Design review of a minibinder against citrate lyase holo-[acyl-carrier protein] synthase

The target, citrate lyase holo-[acyl-carrier protein] synthase from Lactobacillales: MSNYFQGKAVTLPEMLASREKRAALQHELLMKYPNASLLSATMNIPGPVKNTPALEKPFISLVETVRKELKDFFIIETNYFSRKTGLEFFLLAEISPELLKRKMVEIEEKHPQGRLVDLDVLWLDNNLLQSISRQDLGFPARRCLICSKDAKICGRARTHTIEEMQAKIASIIEQGKE

The starting binder, 63 residues long: QERIILELNESDMTAERILKKILEAIKEQGLSESDIIEFWFEDNNHLIIDLPGGLILEVRFIR

Modelled complex:
């Protein structure tokens, strides 16, 4: 079994700083092309280690699926970061935020590792960063990795241990291999 | 399970200022940064921090 979660631990200050950097980049990209839409893709990884080679392989596969799904739209810019704090992919394209989000929800649901990623869609309204949610488009909330409840319920309640969630993530990745 | 909710208007806050607010909330419980058992971003606007005694600090980011 590959070692998905062994590596450099990330601290809370590092994660907050990374979150800040990500928000700044999102705004910068959209200010350059204010009529475009931005995909901001991350992995939601439990535990202190957020990035390993074994985690990166499925993320790369997902990025390729995103590029294929968007082949008929003008892609202005992409950026890929393999950071200690996590894997990040940004794609700026000429497509409405609503259509982009519908396509990203489909990938989250259909891709073998789609449950492991957050495919966030952002746009600029009066120079203010805006996001569009599944609920804005009438989709049901994401399901918990382990049970059939909404992911937000389990995540906020900390219903499942880090070990349970890590085991499930590893299982999803192994089942998705050809 | 005991839960504390901290709402932060982040429109003018740096990551350092956010961290200070979180640590202040933890200190109000008689705890310190070293008492953090685990933290988890449920989504970009919700940070969940596990503390001793079954205590959860939920941080909500508001724009």
């Amino acid at each position: 079994m590959s070692n998905y979660f062994q590596g450099k631990a990330v601290t809370l200050p590092e994660m907050l700083a990374s979150r800040e950097k990500r928000a700044a980049l999102q705004h910068e990209l959209l200010m350059k092309y204010p009529n475009a839409s931005l995909l901001s893709a991350t992995m939601n990884i439990p535990g202190p280690v957020k990035n390993t080679p074994a985690l990166e392989k499925p993320f790369i596969s997902l990025v390729e699926t995103v590029r294929k799904e968007l082949k008929d739209f003008f892609i202005i810019e992409t950026n890929y970061f393999s950071r200690k704090t996590g894997l990040e992919f940004f794609l700026l394209a000429e497509i409405s935020p609503e259509l982009l989000k519908r396509k990203m929800v489909e990938i989250e649901e259909k891709h073998p590792q789609g449950r492991l990623v957050d495919l966030d869609v952002l746009w600029l309204d009066n120079n203010l960063l805006q996001s569009i949610s599944r609920q804005d488009l009438g989709f049901p909330a994401r399901r918990c990795l382990i049970c059939s409840k909404d992911a937000k319920i389990c995540g906020r309640a900390r219903t499942h241990t880090i070990e349970e969630m890590q085991a499930k993530i590893a299982s999803i990745i192994e089942q998705g291999k050809e | 399970q005991e839960r504390i909710i901290l709402e932060l208007n982040e429109s003018d806050m740096t990551a350092e200022r956010i961290l200070k607010k979180i640590l202040e909330a933890i200190k109000e419980q008689g705890l310190s940064e070293s008492d953090i058992i685990e933290f988890w971003f449920e989504d970009n606007n919700h940070l969940i921090i596990d503390l001793p005694g079954g205590l959860i600090l939920e941080v909500r980011f508001i724009r």

On one side of the site, a target helix presents hydrophobic Leu12, Pro13, Met15 and Leu16, followed by Arg19 and Glu20. On the other lies a basic patch of target Lys152, Arg156 and Arg158. The binder sets its helix against the hydrophobic side, while its second strand reaches both. All structures and binding changes here are computed, and none is measured.

The first variant applies Thr14→Lys/Glu42→Asp/Ile49→Phe/Ile56→Trp to the start. Binder Glu42, on the second strand, lies against target Lys152 and Gly155 and forms a salt bridge with Arg156; the other three only graze the target. With these swaps, predicted affinity falls sharply. The larger residues meet target Glu20, Leu12 and Arg158, but Asp42 holds no lasting contact. Aspartate may be too short to reach the basic patch, though any of the swaps could contribute.

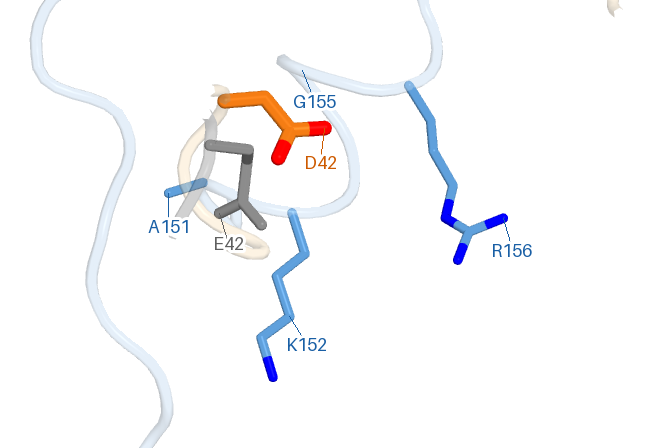
Glu42→Asp, with the old side chain gray, the new one orange, and target Ala151, Lys152, Gly155 and Arg156 blue. Dashes in these pictures mark polar contacts in a single prediction; only those that persist from model to model count as bonds in the text.

Next is Glu10→Lys/Ala15→Gln/Glu33→Asp/Glu38→Gln. Binder Glu10 pairs with target Arg19, helical Ala15 sits against target Leu16 and Glu20, Glu33 brushes target Pro13, and Glu38 touches target Ile162. Looking at this set, the computed verdict is strongly unfavorable. The binder cannot be placed reliably, so contacts offer no explanation. Crowding at position 15 and the loss of negative charge are both possible causes.

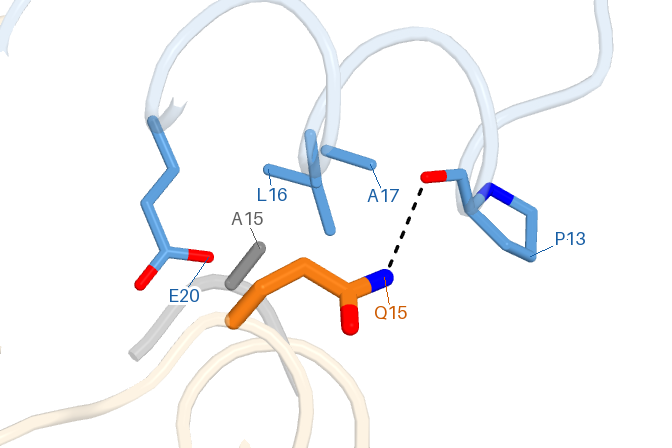
Ala15→Gln beside target Pro13, Leu16, Ala17 and Glu20.

Leu19→Asn/Glu33→Asp repeats the loop swap and replaces a helix leucine that covers target Leu12, Pro13 and Leu16. Under this pair, modelled affinity holds steady, and the start remains the current lead. Asn19 keeps target Pro13 and Leu16, while Asp33 loses touch with the target. Neither original side chain seems essential.

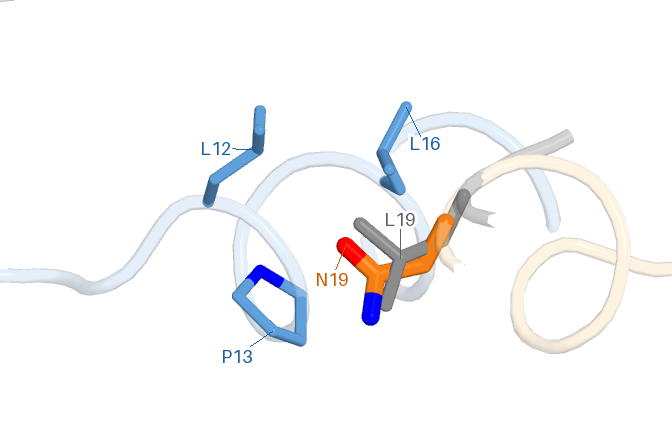
Leu19→Asn beside target Leu12, Pro13 and Leu16.

Gln1→Leu/Leu19→Val/Glu33→Val/Ile48→Asn revisits those positions, adding the free N-terminus and third-strand Ile48, which rests on target Arg156 and Arg158. The predicted call is no real change in binding. Val19 retains only target Pro13, Val33 and Asn48 make no stable contact, and Leu1 finds target Ala157 and Arg158. The lost packing may be minor, or offset by the gains.

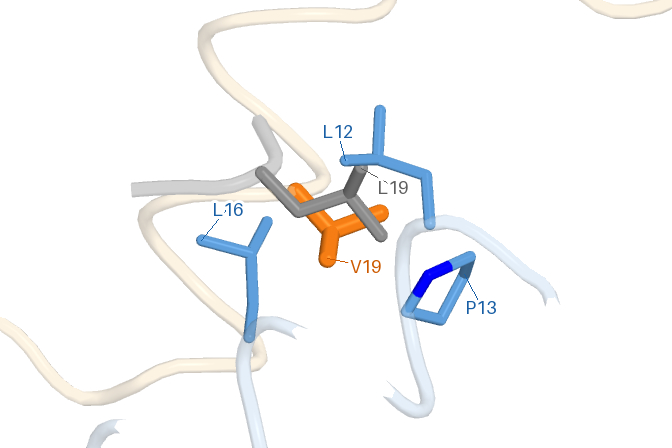
Leu19→Val beside target Leu12, Pro13 and Leu16.

Phe39→Met/Phe61→Trp changes two aromatics. Second-strand Phe39 lies against target Thr11, Leu12 and Met15, and Phe61, near the C-terminus, against target Arg19. With this pair, predicted affinity rises, and the variant becomes the current lead. Met39 keeps those neighbors and adds a hydrogen bond from its backbone to target Lys50. Trp61 spans target Leu16 and Arg19, and binder Ile22 now meets target Leu12 and Leu16. Flexible methionine may let the strand settle while the larger ring covers more of the target helix, but neither swap is tested alone.

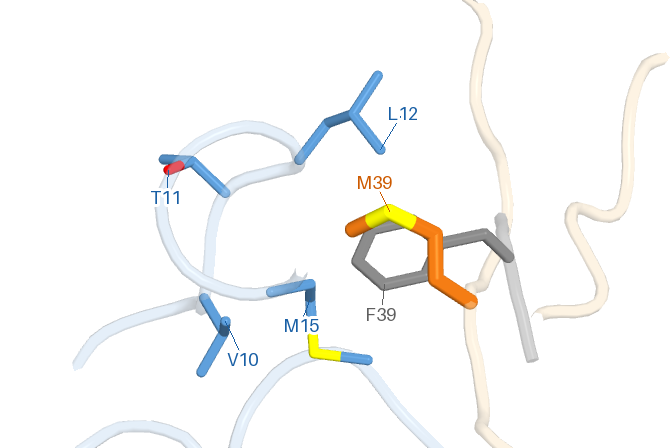
Phe39→Met among target Val10, Thr11, Leu12 and Met15.

On that lead, Gln1→Gly/Met39→Ala trims the new methionine and a terminal glutamine that skims target residues 156 to 158. Looking at these swaps, the predicted verdict is strongly unfavorable. Gly1 is out of contact, Ala39 reaches only target Met15, and the bond to target Lys50 disappears. Binder Ile22 and Ile36 also leave target Leu12, suggesting that a long side chain at 39 holds a hydrophobic cluster together.

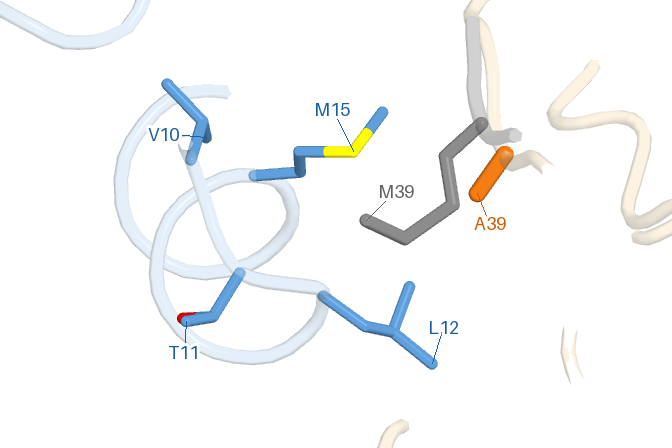
Met39→Ala among target Val10, Thr11, Leu12 and Met15.

Glu38→Ile/Phe41→Val alters the second strand. In the current lead, Glu38 touches target Pro46, Gly47 and Ile162, hydrogen bonds to the Gly47 backbone and pairs with Arg158. Binder Phe41 covers target Met15 and Arg19. Under these swaps, expected affinity goes down steeply. Ile38 keeps only target Ile162, Val41 only target Met15, and binder Met39 loses its bond to target Lys50. Isoleucine cannot replace a carboxylate's polar bonds and valine lacks the ring's reach, so both may contribute.

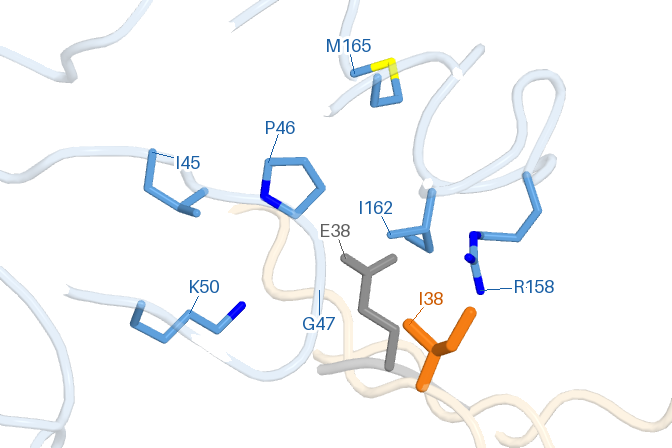
Glu38→Ile near target Pro46, Gly47, Lys50, Arg158 and Ile162.

Phe41→Val/Asn45→Tyr/Ile48→Asp/Asp50→Glu combines the same valine with three other swaps. Loop residue Asn45 hydrogen bonds to target Arg19, Ile48 now only grazes target Arg156, and third-strand Asp50 pairs with target Arg158. The predicted call is reduced binding. Glu50 preserves the salt bridge, but Tyr45 and Asp48 make no lasting contact, Val41 scarcely reaches the target, and binder Ala15 loses target Leu16 and Glu20. A looser fit along the target helix is plausible, perhaps owing to the missing ring at 41.

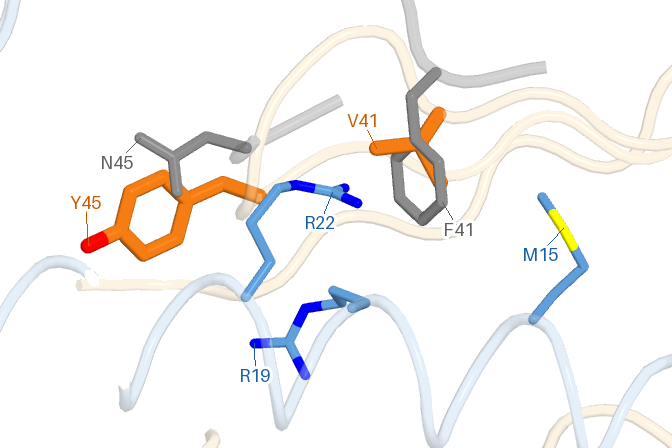
Phe41→Val and Asn45→Tyr near target Met15, Arg19 and Arg22.

Gln1→Arg/Leu19→Phe enlarges the lightly engaged terminus and the leucine over target Leu12, Pro13 and Leu16. With both, computed affinity stays about where it was. Phe19 has the same partners, and Arg1 lies against target Ala157 and Arg158. Extra bulk at these positions appears to be tolerated without adding much.

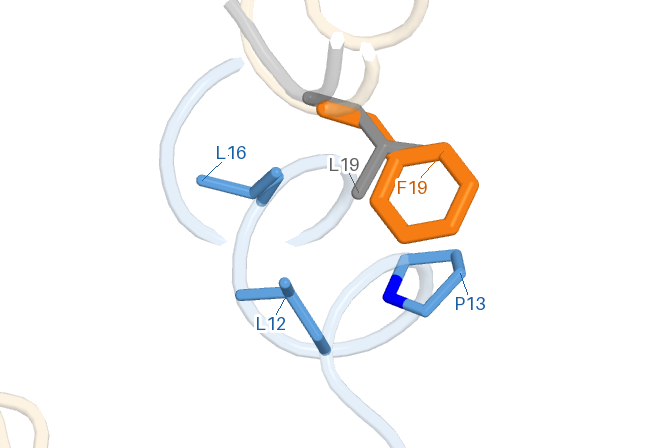
Leu19→Phe beside target Leu12, Pro13 and Leu16.

Next comes Gln1→Asp/Arg3→Gln/Glu33→Ile/Asn44→Trp. Binder Gln1 and Glu33 make glancing contacts, and first-strand Arg3 sits near the like charge of target Arg156. Loop residue Asn44 hydrogen bonds to target Arg22 and Gln26 and, through its backbone, to Arg19. Looking at the four swaps, the modelled verdict is neutral. Asp1 disengages, Gln3 removes the like-charge pairing, Ile33 meets target Leu12, and Trp44 shifts to target Leu122, Leu129 and Ser131. The new contacts may simply balance the lost hydrogen bonds.

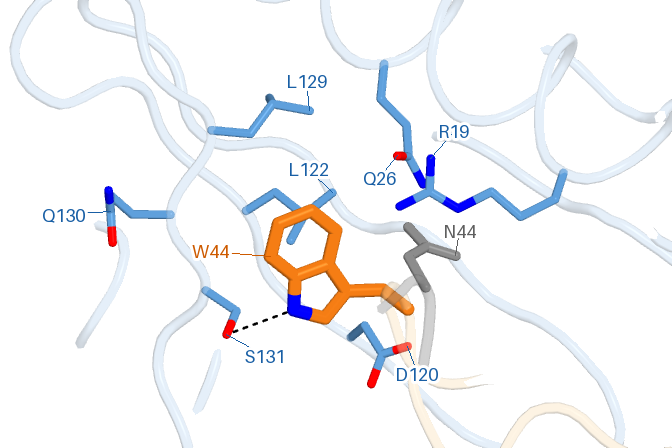
Asn44→Trp with target Arg19, Gln26, Leu122, Leu129 and Ser131.

Glu38→Arg/Met39→Leu/Asp50→Tyr/Glu58→Gln changes the methionine in the hydrophobic cluster and three acids: Glu38 and Asp50 pair with target Arg158, and fourth-strand Glu58 with target Arg156. Under this set, predicted affinity goes down. Leu39 keeps target Leu12, Met15 and the Lys50 bond, and Tyr50 bonds to the backbone of target Gly155, but the salt bridges from these acids vanish. Removing acids and adding arginine beside a basic patch is the likelier cost.

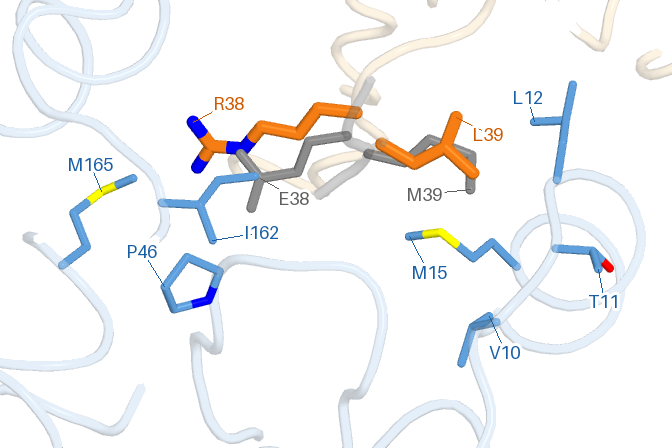
Met39→Leu and Glu38→Arg with target Thr11, Leu12, Met15, Pro46 and Ile162.

Glu10→Ala/Met39→Ala shortens the loop acid paired with target Arg19 and the methionine against target Thr11, Leu12 and Met15. The predicted call is greatly reduced binding. Ala10 loses the salt bridge, Ala39 keeps only target Met15, and binder Ile22 and Ile36 again release target Leu12. The repeated pattern points to Ala39, although it has a companion swap both times.

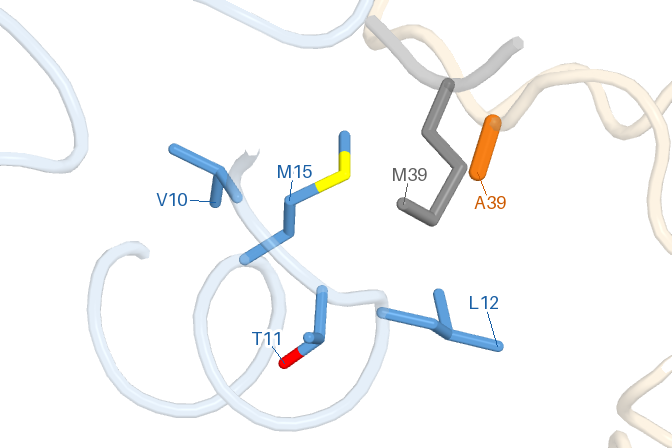
Met39→Ala with target Val10, Thr11, Leu12 and Met15.

Asn45→Tyr/Asp50→Asn replaces the residues that bond to target Arg19 and Arg158, respectively. With this pair, expected affinity is essentially unchanged. Asn50 stays against target Arg158 without a salt bridge, and Tyr45 only skims the surface. Binder Ala15 loses its contacts, while binder Leu23 and Glu33 gain target Leu12. The charge at 50 looks dispensable, and the tolerance of Tyr45 casts more suspicion on Val41 in the earlier variant that carried both.

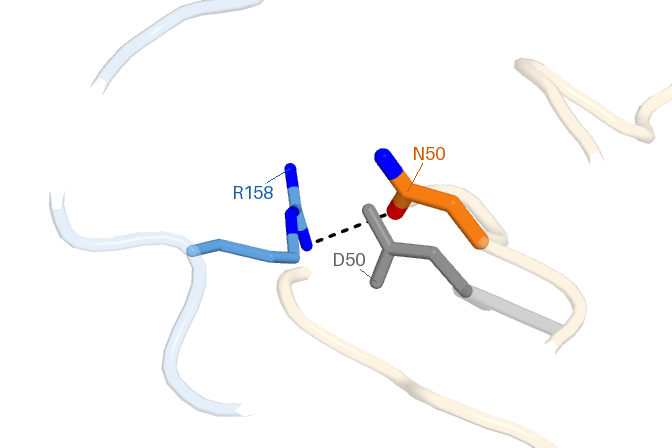
Asp50→Asn beside target Arg158.

Thr14→Leu/Ile56→Trp changes a loop residue that brushes target Glu20 and a fourth-strand residue resting on target Arg158. Looking at this pair, the computed verdict is unfavorable. Leu14 remains marginal, while Trp56 moves onto target Arg156 and binder Glu58 loses its packing there. The bulky ring may intrude on its neighbor; both variants containing it fare poorly, though both also alter position 14.

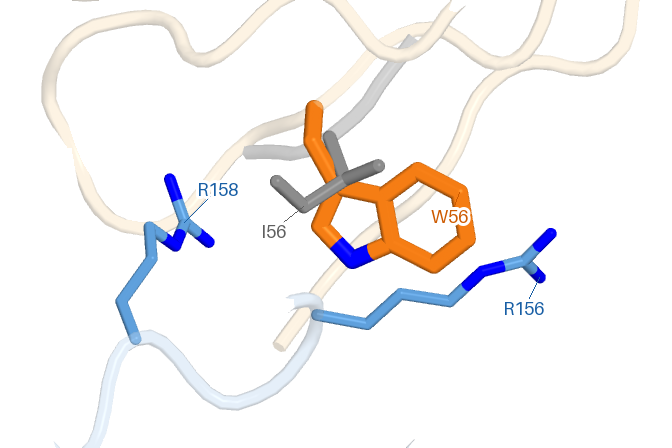
Ile56→Trp beside target Arg156 and Arg158.

Arg3→Ile/Ile4→Val/Met13→Thr/Asn44→Met replaces the arginine near target Arg156, two residues without stable target contacts, and the asparagine bonded to target Arg19, Arg22 and Gln26. Under these swaps, predicted affinity goes up, and all four join the current lead. Met44 keeps the backbone bond to target Arg19 and lies along Arg19, Arg22, Ala23 and Gln26. Ile3 and Thr13 touch only lightly, Val4 stays clear, and binder Glu10 loses its salt bridge. Better packing along the target helix and less charge repulsion are plausible reasons, but their shares cannot be separated.

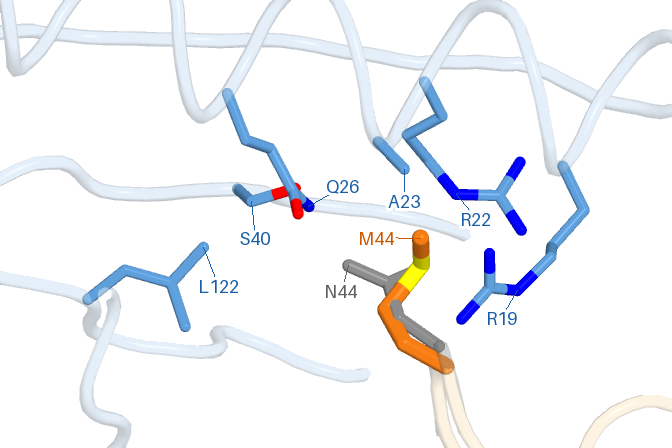
Asn44→Met with target Arg19, Arg22, Ala23 and Gln26.

Leu23→Glu/Glu38→Pro changes a helix residue at the edge of target Leu12 and the acid bonded to target Gly47 and Arg158. The predicted call is much weaker binding. Glu23 finds no partner, and Pro38 retains only target Ile162. Proline removes the polar bonds and may distort the strand, while a charge near the hydrophobic patch could add to the cost.

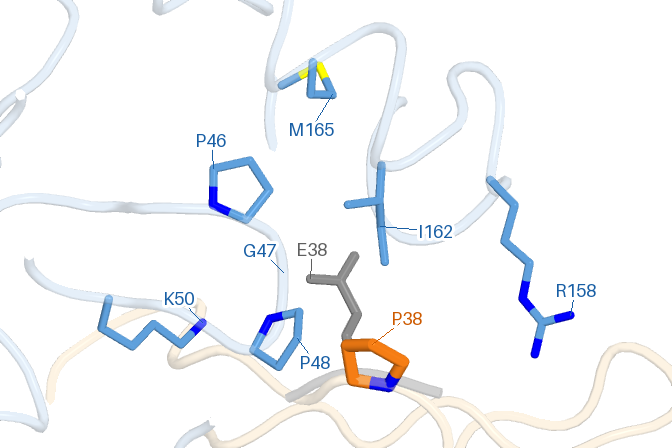
Glu38→Pro near target Pro46, Gly47, Lys50, Arg158 and Ile162.

Ile49→Leu/Glu58→Tyr alters a third-strand residue that grazes target Leu12 and the acid paired with target Arg156. With these swaps, modelled affinity falls. Leu49 now rests on target Leu12 and Tyr58 hydrogen bonds to target Arg156, but the salt bridge is gone and binder Trp61 loses target Leu16. Together with the Gln58 variant, this suggests that the charge at 58 matters.

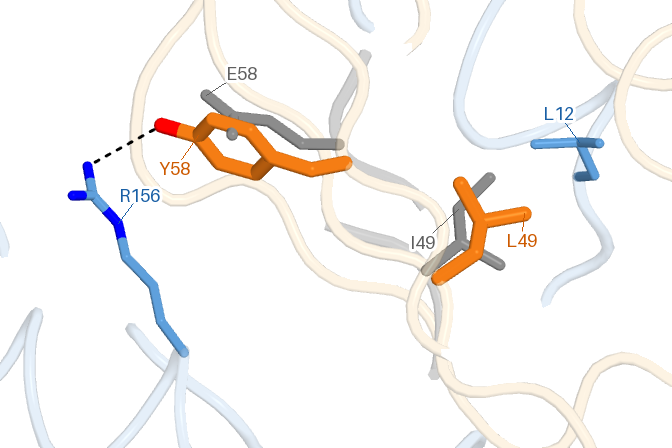
Glu58→Tyr and Ile49→Leu with target Leu12 and Arg156.

The best design overall carries Arg3→Ile/Ile4→Val/Met13→Thr/Phe39→Met/Asn44→Met/Phe61→Trp. It is predicted to bind far better than the start, with a confidently modelled interface.

Its sequence: QEIVILELNESDTTAERILKKILEAIKEQGLSESDIIEMWFEDMNHLIIDLPGGLILEVRWIR

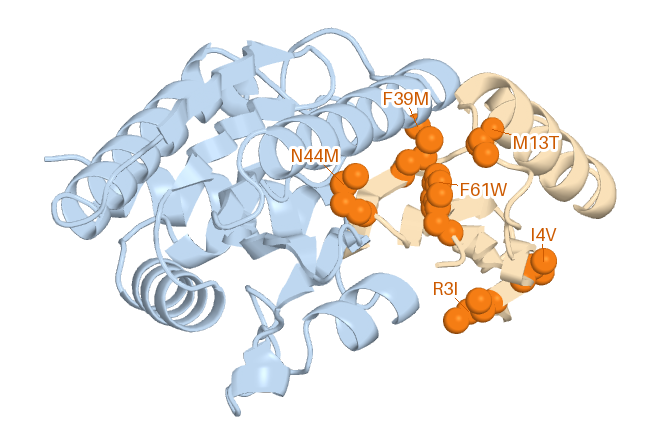
The final complex, with the target pale blue, the binder pale orange, and side chains that differ from the start as orange spheres.

The predictions favor a binder whose second strand joins the target's hydrophobic helix to its basic patch. On the helix side, they favor a long, flexible hydrophobic residue at binder position 39, phenylalanine at 41, methionine at 44 and a broad aromatic at 61. On the basic side, they favor glutamates at binder positions 38, 42 and 58, facing target Arg158 and Arg156, and possibly an uncharged residue at 3. Binder positions 1, 19 and 33 accept varied side chains.

Because every variant combines swaps, these preferences remain inferences. The best-supported things to avoid are shrinking binder residue 39 or 41 and replacing Glu38. The predictions also caution against shortening Glu42, neutralizing Glu58 and placing tryptophan at 56.